User: A tyrosine flanked by a proline and another tyrosine marks this mostly loop-built site on the gliding motility lipoprotein GldH, from Cytophagia. I want to compare variants of a 63-residue minibinder against it.

Target: MRFLKLAVLLIFGAFLTSCNENVVYNAHEDIKDGLWYIKNKPTFKVEIKDTVQAYNLYYVLRNALQYPYYNLYMNRQFIGPDNKMITNTLEEVFLSNETTGKPFGNGLGDLFDHKIPFLKNYHFPRSGVYTFTLTQSMRQNPLPFILSVGISVEKVQPKKN

Starting binder: MTLEELLEYAKETLEEELKNSPKAKSPDFPFDYSKDEMTEEQLEASEEFTKFMVELLNERAKQ

The two are predicted to dock like this:
């Protein structure tokens, strides 16, 4: 009986050590009815404490299979802790192969998840809360079959070499 | 070109592109989104196009 209790504790301990310590922010906003209006501007506030650490920043997107385009244009506003704009960027991302229509994301049924880098090895200039605002720029209003939009911010791991 | 004519052109263009490819490229509609605003009439036309598209793509997905 004591050895079984100890074995159970060791199993739980193993599960607890599998957390991803490198993810410092991961959030998304669900797009109501999968209809992304231009006036809907998902906004994400990311607290950064360590300005020596490099980060990788990703879009986190979910689309339905019926999404008609192989690409997605988004505008990204990036605002610093002082409420001053750092960048305002129009960016094209690709959700499926242009020729075959095969989704690039990870599928679960009729849903496809994408994790697409938009800044790599980035150092934040000071500590504080940074604001990212995402809008769709597809020249269609609303844009259908986009189910959620978000960002992930992850610490860059040193290479082993 | 009137807004009604643009809407019909957009519908026809979408149908034609989907005959030739499983995915289309984003349309280059002549609506001016540069000011991040639409008139009520422009929004109604764009919503009608989206409704047409959703119906078309949902029907295609049943095939």
């Amino acid at each position: 009986m004591r050895f079984l209790k100890l074995a159970v504790l060791l199993i739980f301990g193993a599960f607890l050590t599998s957390c991803n310590e490198n993810v410092v922010y991961n959030a998304h906003e669900d797009i109501k009815d999968g209809l992304w209006y231009i006036k809907n501007k998902p906004t994400f506030k990311v607290e950064i404490k360590d300005t020596v650490q490099a980060y990788n920043l990703y879009y986190v997107l979910r689309n339905a299979l019926q999404y008609p385009y192989y690409n997605l244009y988004m505008n990204r506003q990036f605002i610093g802790p002082d409420n001053k704009m750092i960048t305002n960027t129009l960016e094209e991302v690709f959700l499926s192969n242009e020729t075959t229509g095969k989704p690039f994301g990870n599928g679960l049924g009729d849903l496809f998840d994408h994790k697409i880098p938009f800044l790599k090895n980035y150092h934040f200039p000071r500590s504080g809360v940074y604001t990212f605002t995402l809008t769709q720029s597809m020249r269609q209003n609303p844009l259908p079959f986009i189910l959620s939009v978000g960002i992930s911010v992850e610490k860059v791991q040193p290479k082993k070499n | 070109m009137t807004l009604e004519e643009l809407l019909e052109y957009a519908k026809e263009t979408l149908e034609e592109e989907l005959k030739n490819s499983p995915k289309a490229k984003s349309p280059d509609f002549p609506f001016d989104y540069s000011k991040d605003e639409m008139t009520e009439e422009q929004l109604e036309a764009s919503e009608e196009f989206t409704k047409f598209m959703v119906e078309l793509l949902n029907e295609r997905a049943k095939q």

Advisor: All the structures and binding effects here are computed, and none has been measured in an experiment. Each step is compared with the reference, meaning the best design so far, beginning with your starting binder.

User: Ser46, in the binder's second helix, hydrogen-bonds to the backbone of target Asn141. Hypothetically, would S46N make binding worse or better?

Advisor: Worse, by prediction. The variant has no reliable docked position, so its contacts are unknown. Asparagine may be too long to reproduce serine's close approach to that backbone.

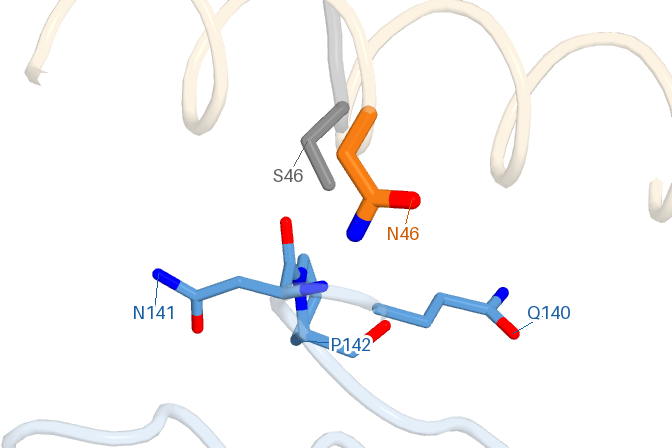
S46N is overlaid on the reference pose, with the old side chain gray, the new one orange, and target Gln140, Asn141 and Pro142 blue. Throughout, dashed lines are the polar contacts of just the one model drawn; the description keeps to bonds found in a majority of the models.

User: Binder loop residue Ala24 makes backbone hydrogen bonds with target Pro68 and Tyr70 and touches Tyr69. Binder Met53 rests against target Pro68, Tyr69, Gln140 and Pro144. Does A24F with M53Y reduce predicted affinity?

Advisor: Yes, modeled affinity seems to decrease, and no convincing complex emerges. Two added rings could crowd the target around Pro68 and Tyr69, but neither substitution can be blamed separately.

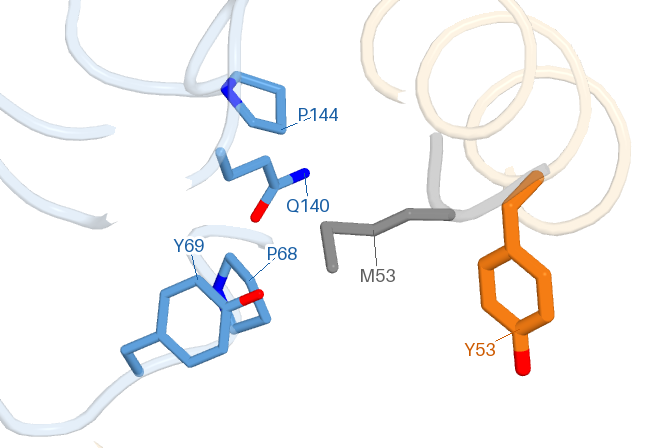
M53Y is overlaid on the reference pose beside target Pro68, Tyr69, Gln140 and Pro144.

User: Binder Glu47 touches and hydrogen-bonds to target Tyr37. I'd welcome your opinion on whether E47Q, with M53L at that same methionine, pushes computed affinity up or down.

Advisor: Down, in the prediction, with the binder's placement uncertain. Branched leucine may lack methionine's reach across two target loops, though losing the glutamate's charge could also matter.

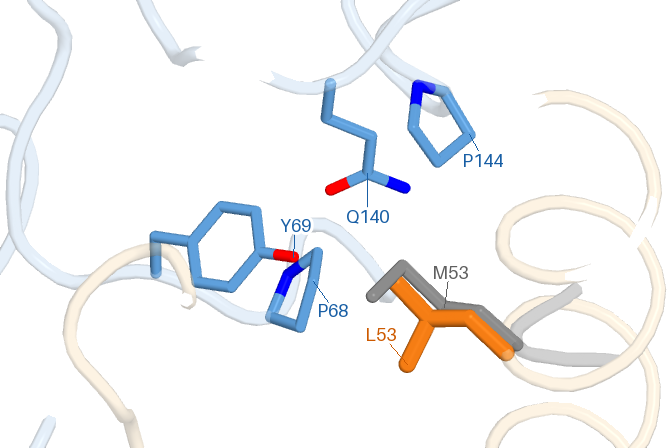
M53L is shown with target Pro68, Tyr69, Gln140 and Pro144.

User: Leu57, further along the binder's second helix, lies against target Gln66, Pro68 and Phe145. Is the L57M variant expected to bind less or more avidly than the reference?

Advisor: Far more avidly, by prediction, so it becomes the reference. Met57 touches the same target residues, so the contacts alone don't explain the gain. Its flexible, unbranched side chain perhaps fits more closely against the proline and phenylalanine rings.

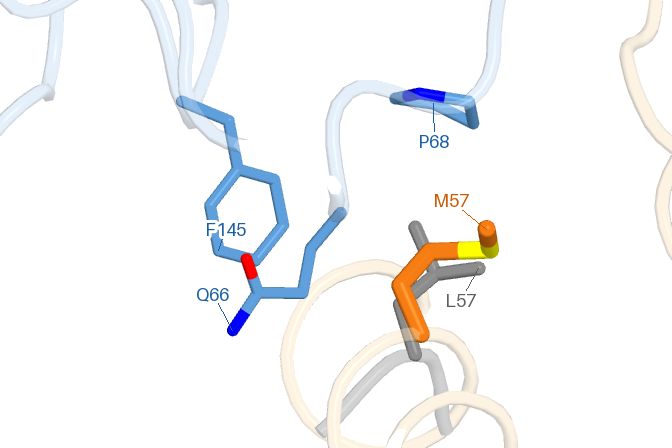
L57M is shown with target Gln66, Pro68 and Phe145.

User: Can M57H, replacing that methionine beside target Gln66, Pro68 and Phe145, be regarded as beneficial for modeled engagement?

Advisor: No, it is predicted to be strongly detrimental, and the binder cannot be placed with confidence. A rigid, polar imidazole probably suits this largely nonpolar patch poorly.

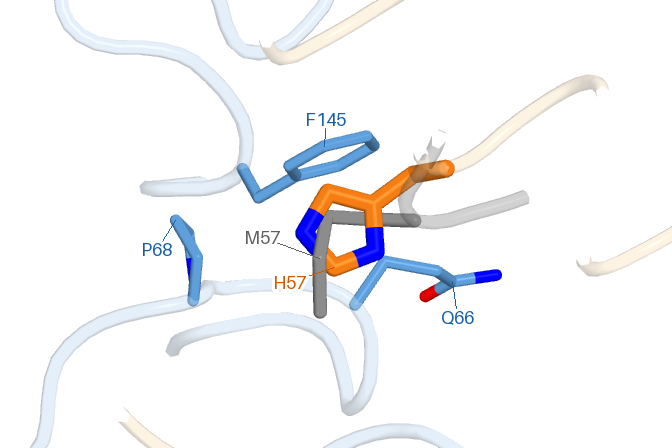
M57H appears beside target Gln66, Pro68 and Phe145.

User: Hypothetically, would M57S, putting a small side chain against the same patch, make binding worse or better?

Advisor: Worse, as computed, so Met57 stays. Binder Ser57 hydrogen-bonds to the backbone of target Gln66 and still touches Gln66 and Phe145, but no longer reaches Pro68. The new bond apparently cannot repay the lost nonpolar contact.

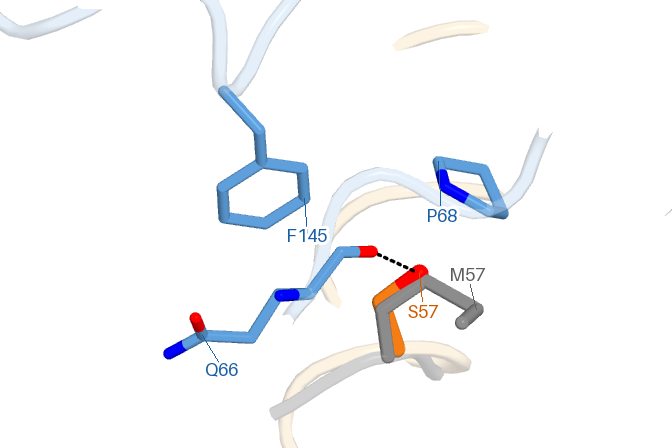
M57S is drawn with target Gln66, Pro68 and Phe145.

User: Binder loop residue Lys25 leans on target Tyr70, and binder Asn58 hydrogen-bonds to target Gln66. Does K25L with N58Q reduce predicted affinity?

Advisor: Yes, computed affinity seems to fall. Leu25 keeps the Tyr70 contact, while Gln58 loses the hydrogen bond and only grazes target Phe145. The longer side chain may misplace its amide, although the pair leaves the cause unresolved.

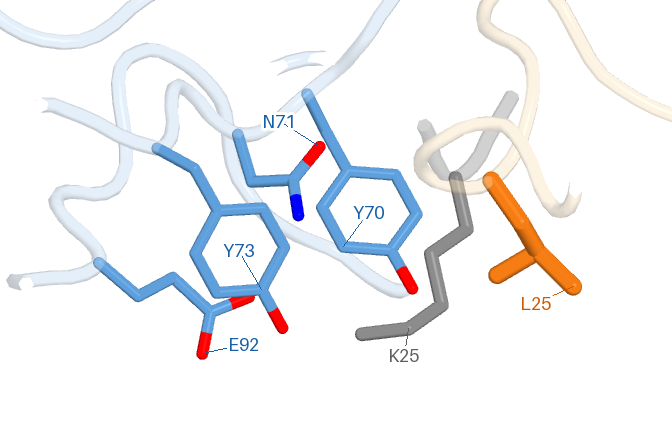
K25L is shown with target Tyr70, Asn71, Tyr73 and Glu92.

User: Phe49, in the binder's second helix, sits against target Gln140. In your opinion, does F49W push modeled affinity up or down?

Advisor: Down, by prediction. Trp49 keeps that contact and adds hydrogen bonds to target Tyr69 and Gln140. However, binder Ala24 loses contact with Tyr69, and binder Glu47 loses its bond to target Tyr37. Accommodating the larger ring may disturb the fit elsewhere.

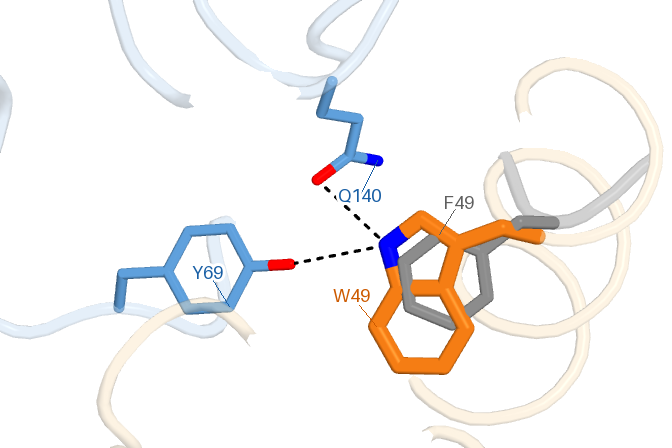
F49W appears with target Tyr69 and Gln140.

User: Binder loop residue Lys23 hydrogen-bonds to the backbones of target Leu65 and Tyr67 and touches Pro68, Tyr69, Tyr70 and Gly101. Binder Pro30 has no consistent target contact. Is K23M with P30L expected to bind less or more avidly than the reference?

Advisor: More avidly, as modeled, and both substitutions join Met57 in the reference. Met23 keeps lysine's packing partners without its hydrogen bonds, while Leu30 makes no lasting contact. Binder Ala24 now rests on target Pro68 but loses its bond to Tyr70, which binder Lys25 also leaves. Methionine may fill this aromatic niche without the cost of burying a charge, though Leu30 could contribute by reshaping the loop.

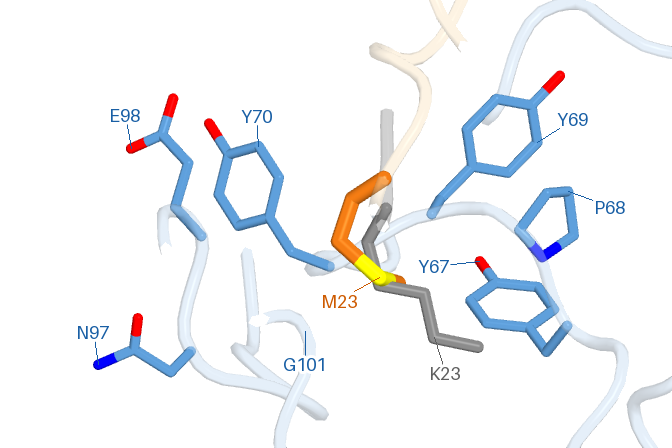
K23M is shown among target residues including Tyr67, Pro68, Tyr69, Tyr70 and Gly101.

User: Binder Ala24 now touches target Pro68 and Tyr69, with a backbone bond to Pro68. Binder Thr50 hydrogen-bonds to target Gln140 and the Pro142 backbone, and contacts Pro142 and Pro144. Can A24I with T50L be regarded as beneficial for predicted engagement?

Advisor: No, the computed effect is severely detrimental. Ile24 regains the backbone bond to target Tyr70. Leu50 reaches target Leu35 but forfeits threonine's hydrogen bonds, and binder Glu47 parts from target Tyr37. Losing the hydroxyl is a plausible cause, though isoleucine may share responsibility.

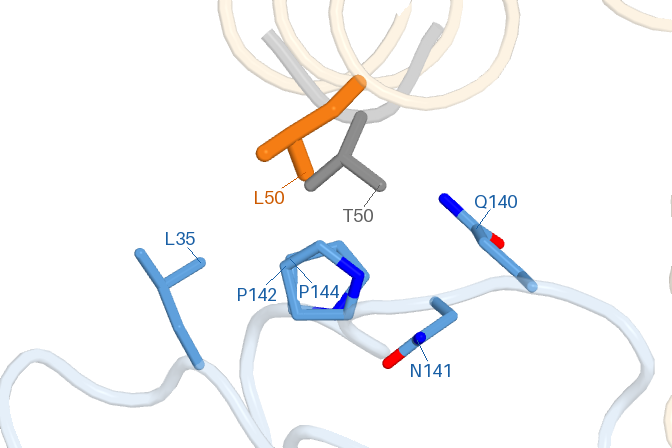
T50L is drawn with target Leu35, Gln140, Pro142 and Pro144.

User: Binder Ser46 and Thr50 both hydrogen-bond to the target's Gln140 to Pro142 stretch. Hypothetically, would S46H with T50L make binding worse or better?

Advisor: Much worse, by prediction. His46 keeps a bond to the backbone of target Asn141 and rests against that residue. Leu50 again trades hydrogen bonds for contact with target Leu35, and Glu47 again leaves Tyr37. The repetition casts suspicion on leucine without isolating it.

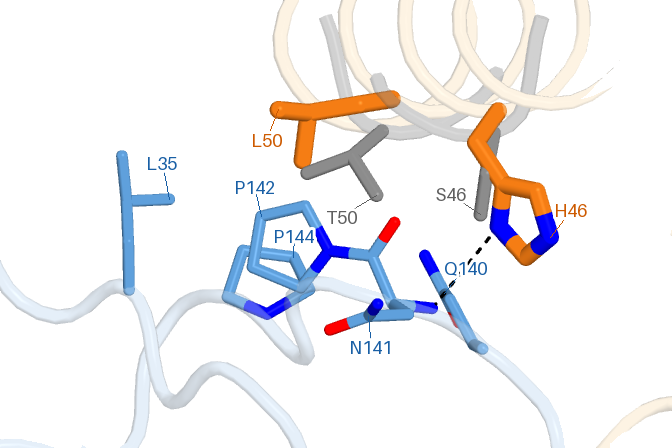
T50L and S46H appear with target Leu35, Gln140, Asn141, Pro142 and Pro144.

User: With binder Ala24 against target Pro68 and Tyr69, and binder Glu47 bonded to target Tyr37, does A24F with E47Y reduce modeled affinity?

Advisor: Yes, predicted affinity seems to decrease. Phe24 retains alanine's contacts, whereas Tyr47 leaves Tyr37 for target Pro142, and binder Tyr33 rearranges its contacts. Phenylalanine adds bulk without new partners, and either ring might strain the fit.

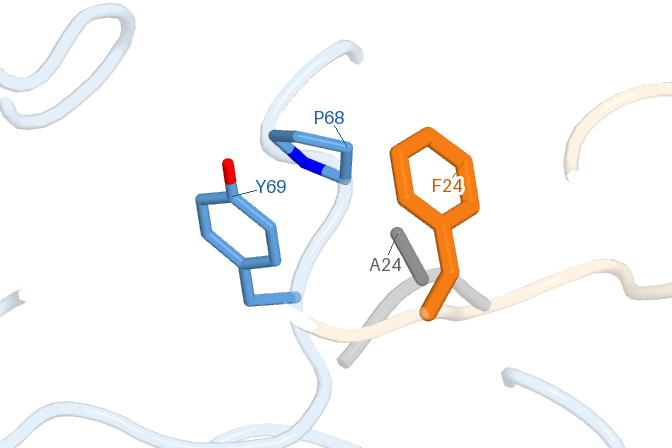
A24F is shown beside target Pro68 and Tyr69.

User: I'd welcome your view on whether A24W alone, at that alanine beside target Pro68 and Tyr69, pushes computed affinity up or down.

Advisor: Down, in the model. Trp24 makes backbone bonds with target Pro68 and Tyr70 and touches Tyr69, but no longer nestles against Pro68. This position seems to work mainly through its backbone, with little use for a large side chain.

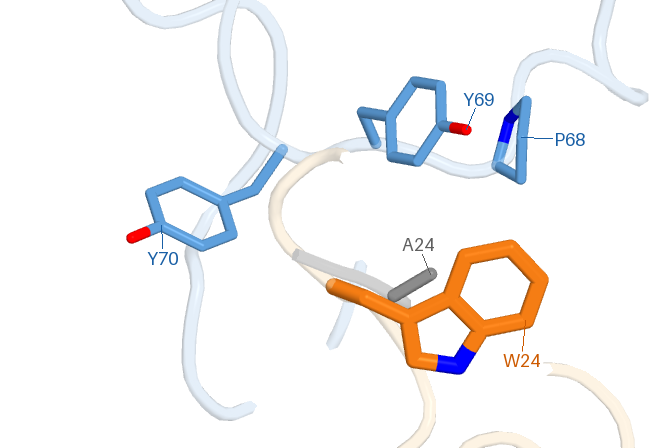
A24W is drawn with target Pro68, Tyr69 and Tyr70.

User: Binder loop residue Pro27 touches target Tyr69, while binder Met53 spans target Pro68, Tyr69, Gln140 and Pro144. Is P27Y with M53W predicted to bind less or more avidly than the reference?

Advisor: Far less avidly, as computed. Tyr27 leaves Tyr69 and merely brushes target Arg139, while Trp53 keeps only Pro68 and Tyr69. Breaking the bridge between target loops may be costly, as may removing proline's stiffness.

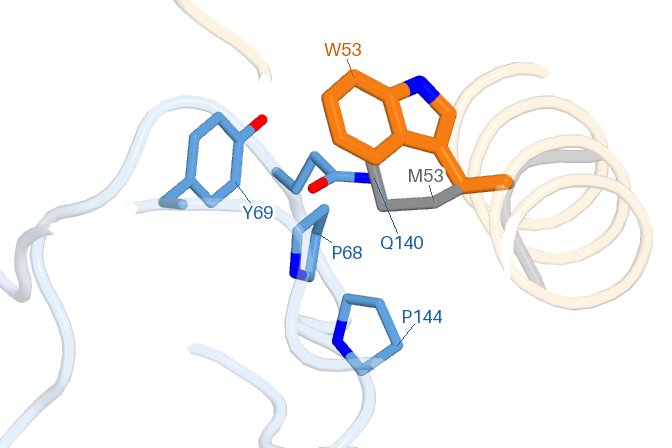
M53W appears with target Pro68, Tyr69, Gln140 and Pro144.

User: Binder Lys25 now only skims target Tyr69, and Leu43, in the binder's second helix, hardly reaches target Tyr37 and Asn141. Can K25A with L43F be regarded as beneficial for modeled engagement?

Advisor: No, it is predicted to be about neutral, and the reference stays. Ala25 remains marginal, while Phe43 settles against Tyr37 and Asn141. Gains may be offset by losses elsewhere, including the bond from binder Glu47 to Tyr37.

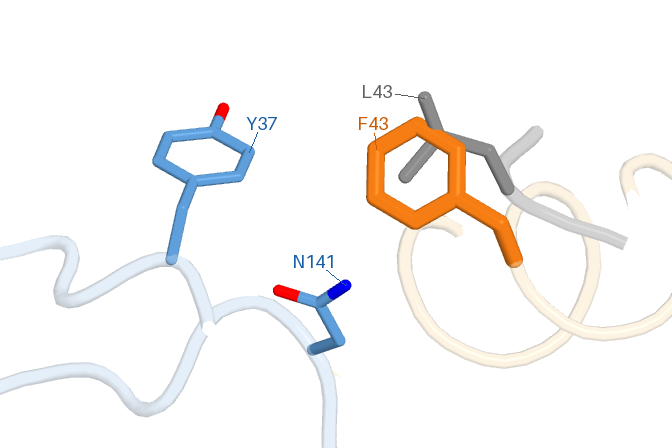
L43F is shown with target Tyr37 and Asn141.

User: Binder Thr50 bonds to target Gln140 and the Pro142 backbone, and touches Pro142 and Pro144. Hypothetically, would T50S make binding worse or better?

Advisor: Neither, by prediction, so threonine is retained. Ser50 preserves those interactions. Alongside the leucine variants, this suggests that a small hydroxyl-bearing side chain matters more than threonine's methyl group.

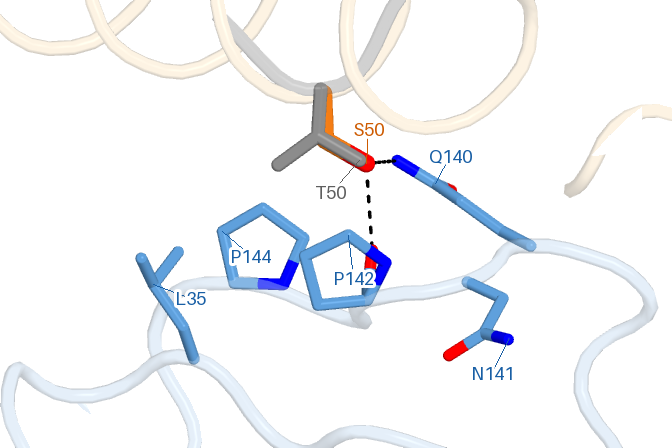
T50S is drawn with target Leu35, Gln140, Pro142 and Pro144.

User: Which design ranks best overall?

Advisor: The one carrying K23M, P30L and L57M, which has a confidently modeled interface and is predicted to bind far better than the start.

Its sequence is: MTLEELLEYAKETLEEELKNSPMAKSPDFLFDYSKDEMTEEQLEASEEFTKFMVELMNERAKQ

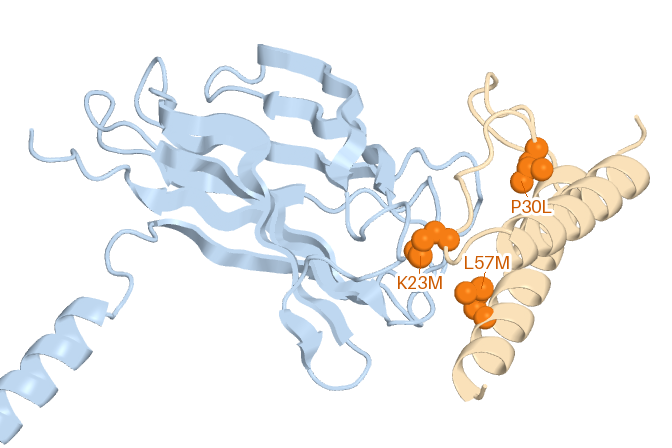
The whole final complex shows the target in pale blue and the binder in pale orange, with side chains changed by K23M, P30L and L57M as orange spheres.

User: What does this target want from a binder?

Advisor: The predictions favor flexible, nonpolar side chains around target Pro68. The clearest case is binder Met57, which also meets target Gln66 and Phe145. They also favor binder Met23 beside target Tyr69 and Tyr70, and binder Met53 bridging to target Gln140 and Pro144, though both preferences rest on paired substitutions.

Along the target's Gln140 to Pro142 stretch, they favor small hydrogen-bonding residues: serine at binder position 46, and threonine or serine at 50. Binder Ala24 and Phe49 are worth keeping, as are Pro27, Glu47 and Asn58 on less direct evidence.

They disfavor histidine or serine at 57, bulk at 24, tryptophan at 49, and probably leucine at 50 and aromatic rings at 53. An added hydrogen bond is no assurance of better predicted binding when the surrounding fit suffers.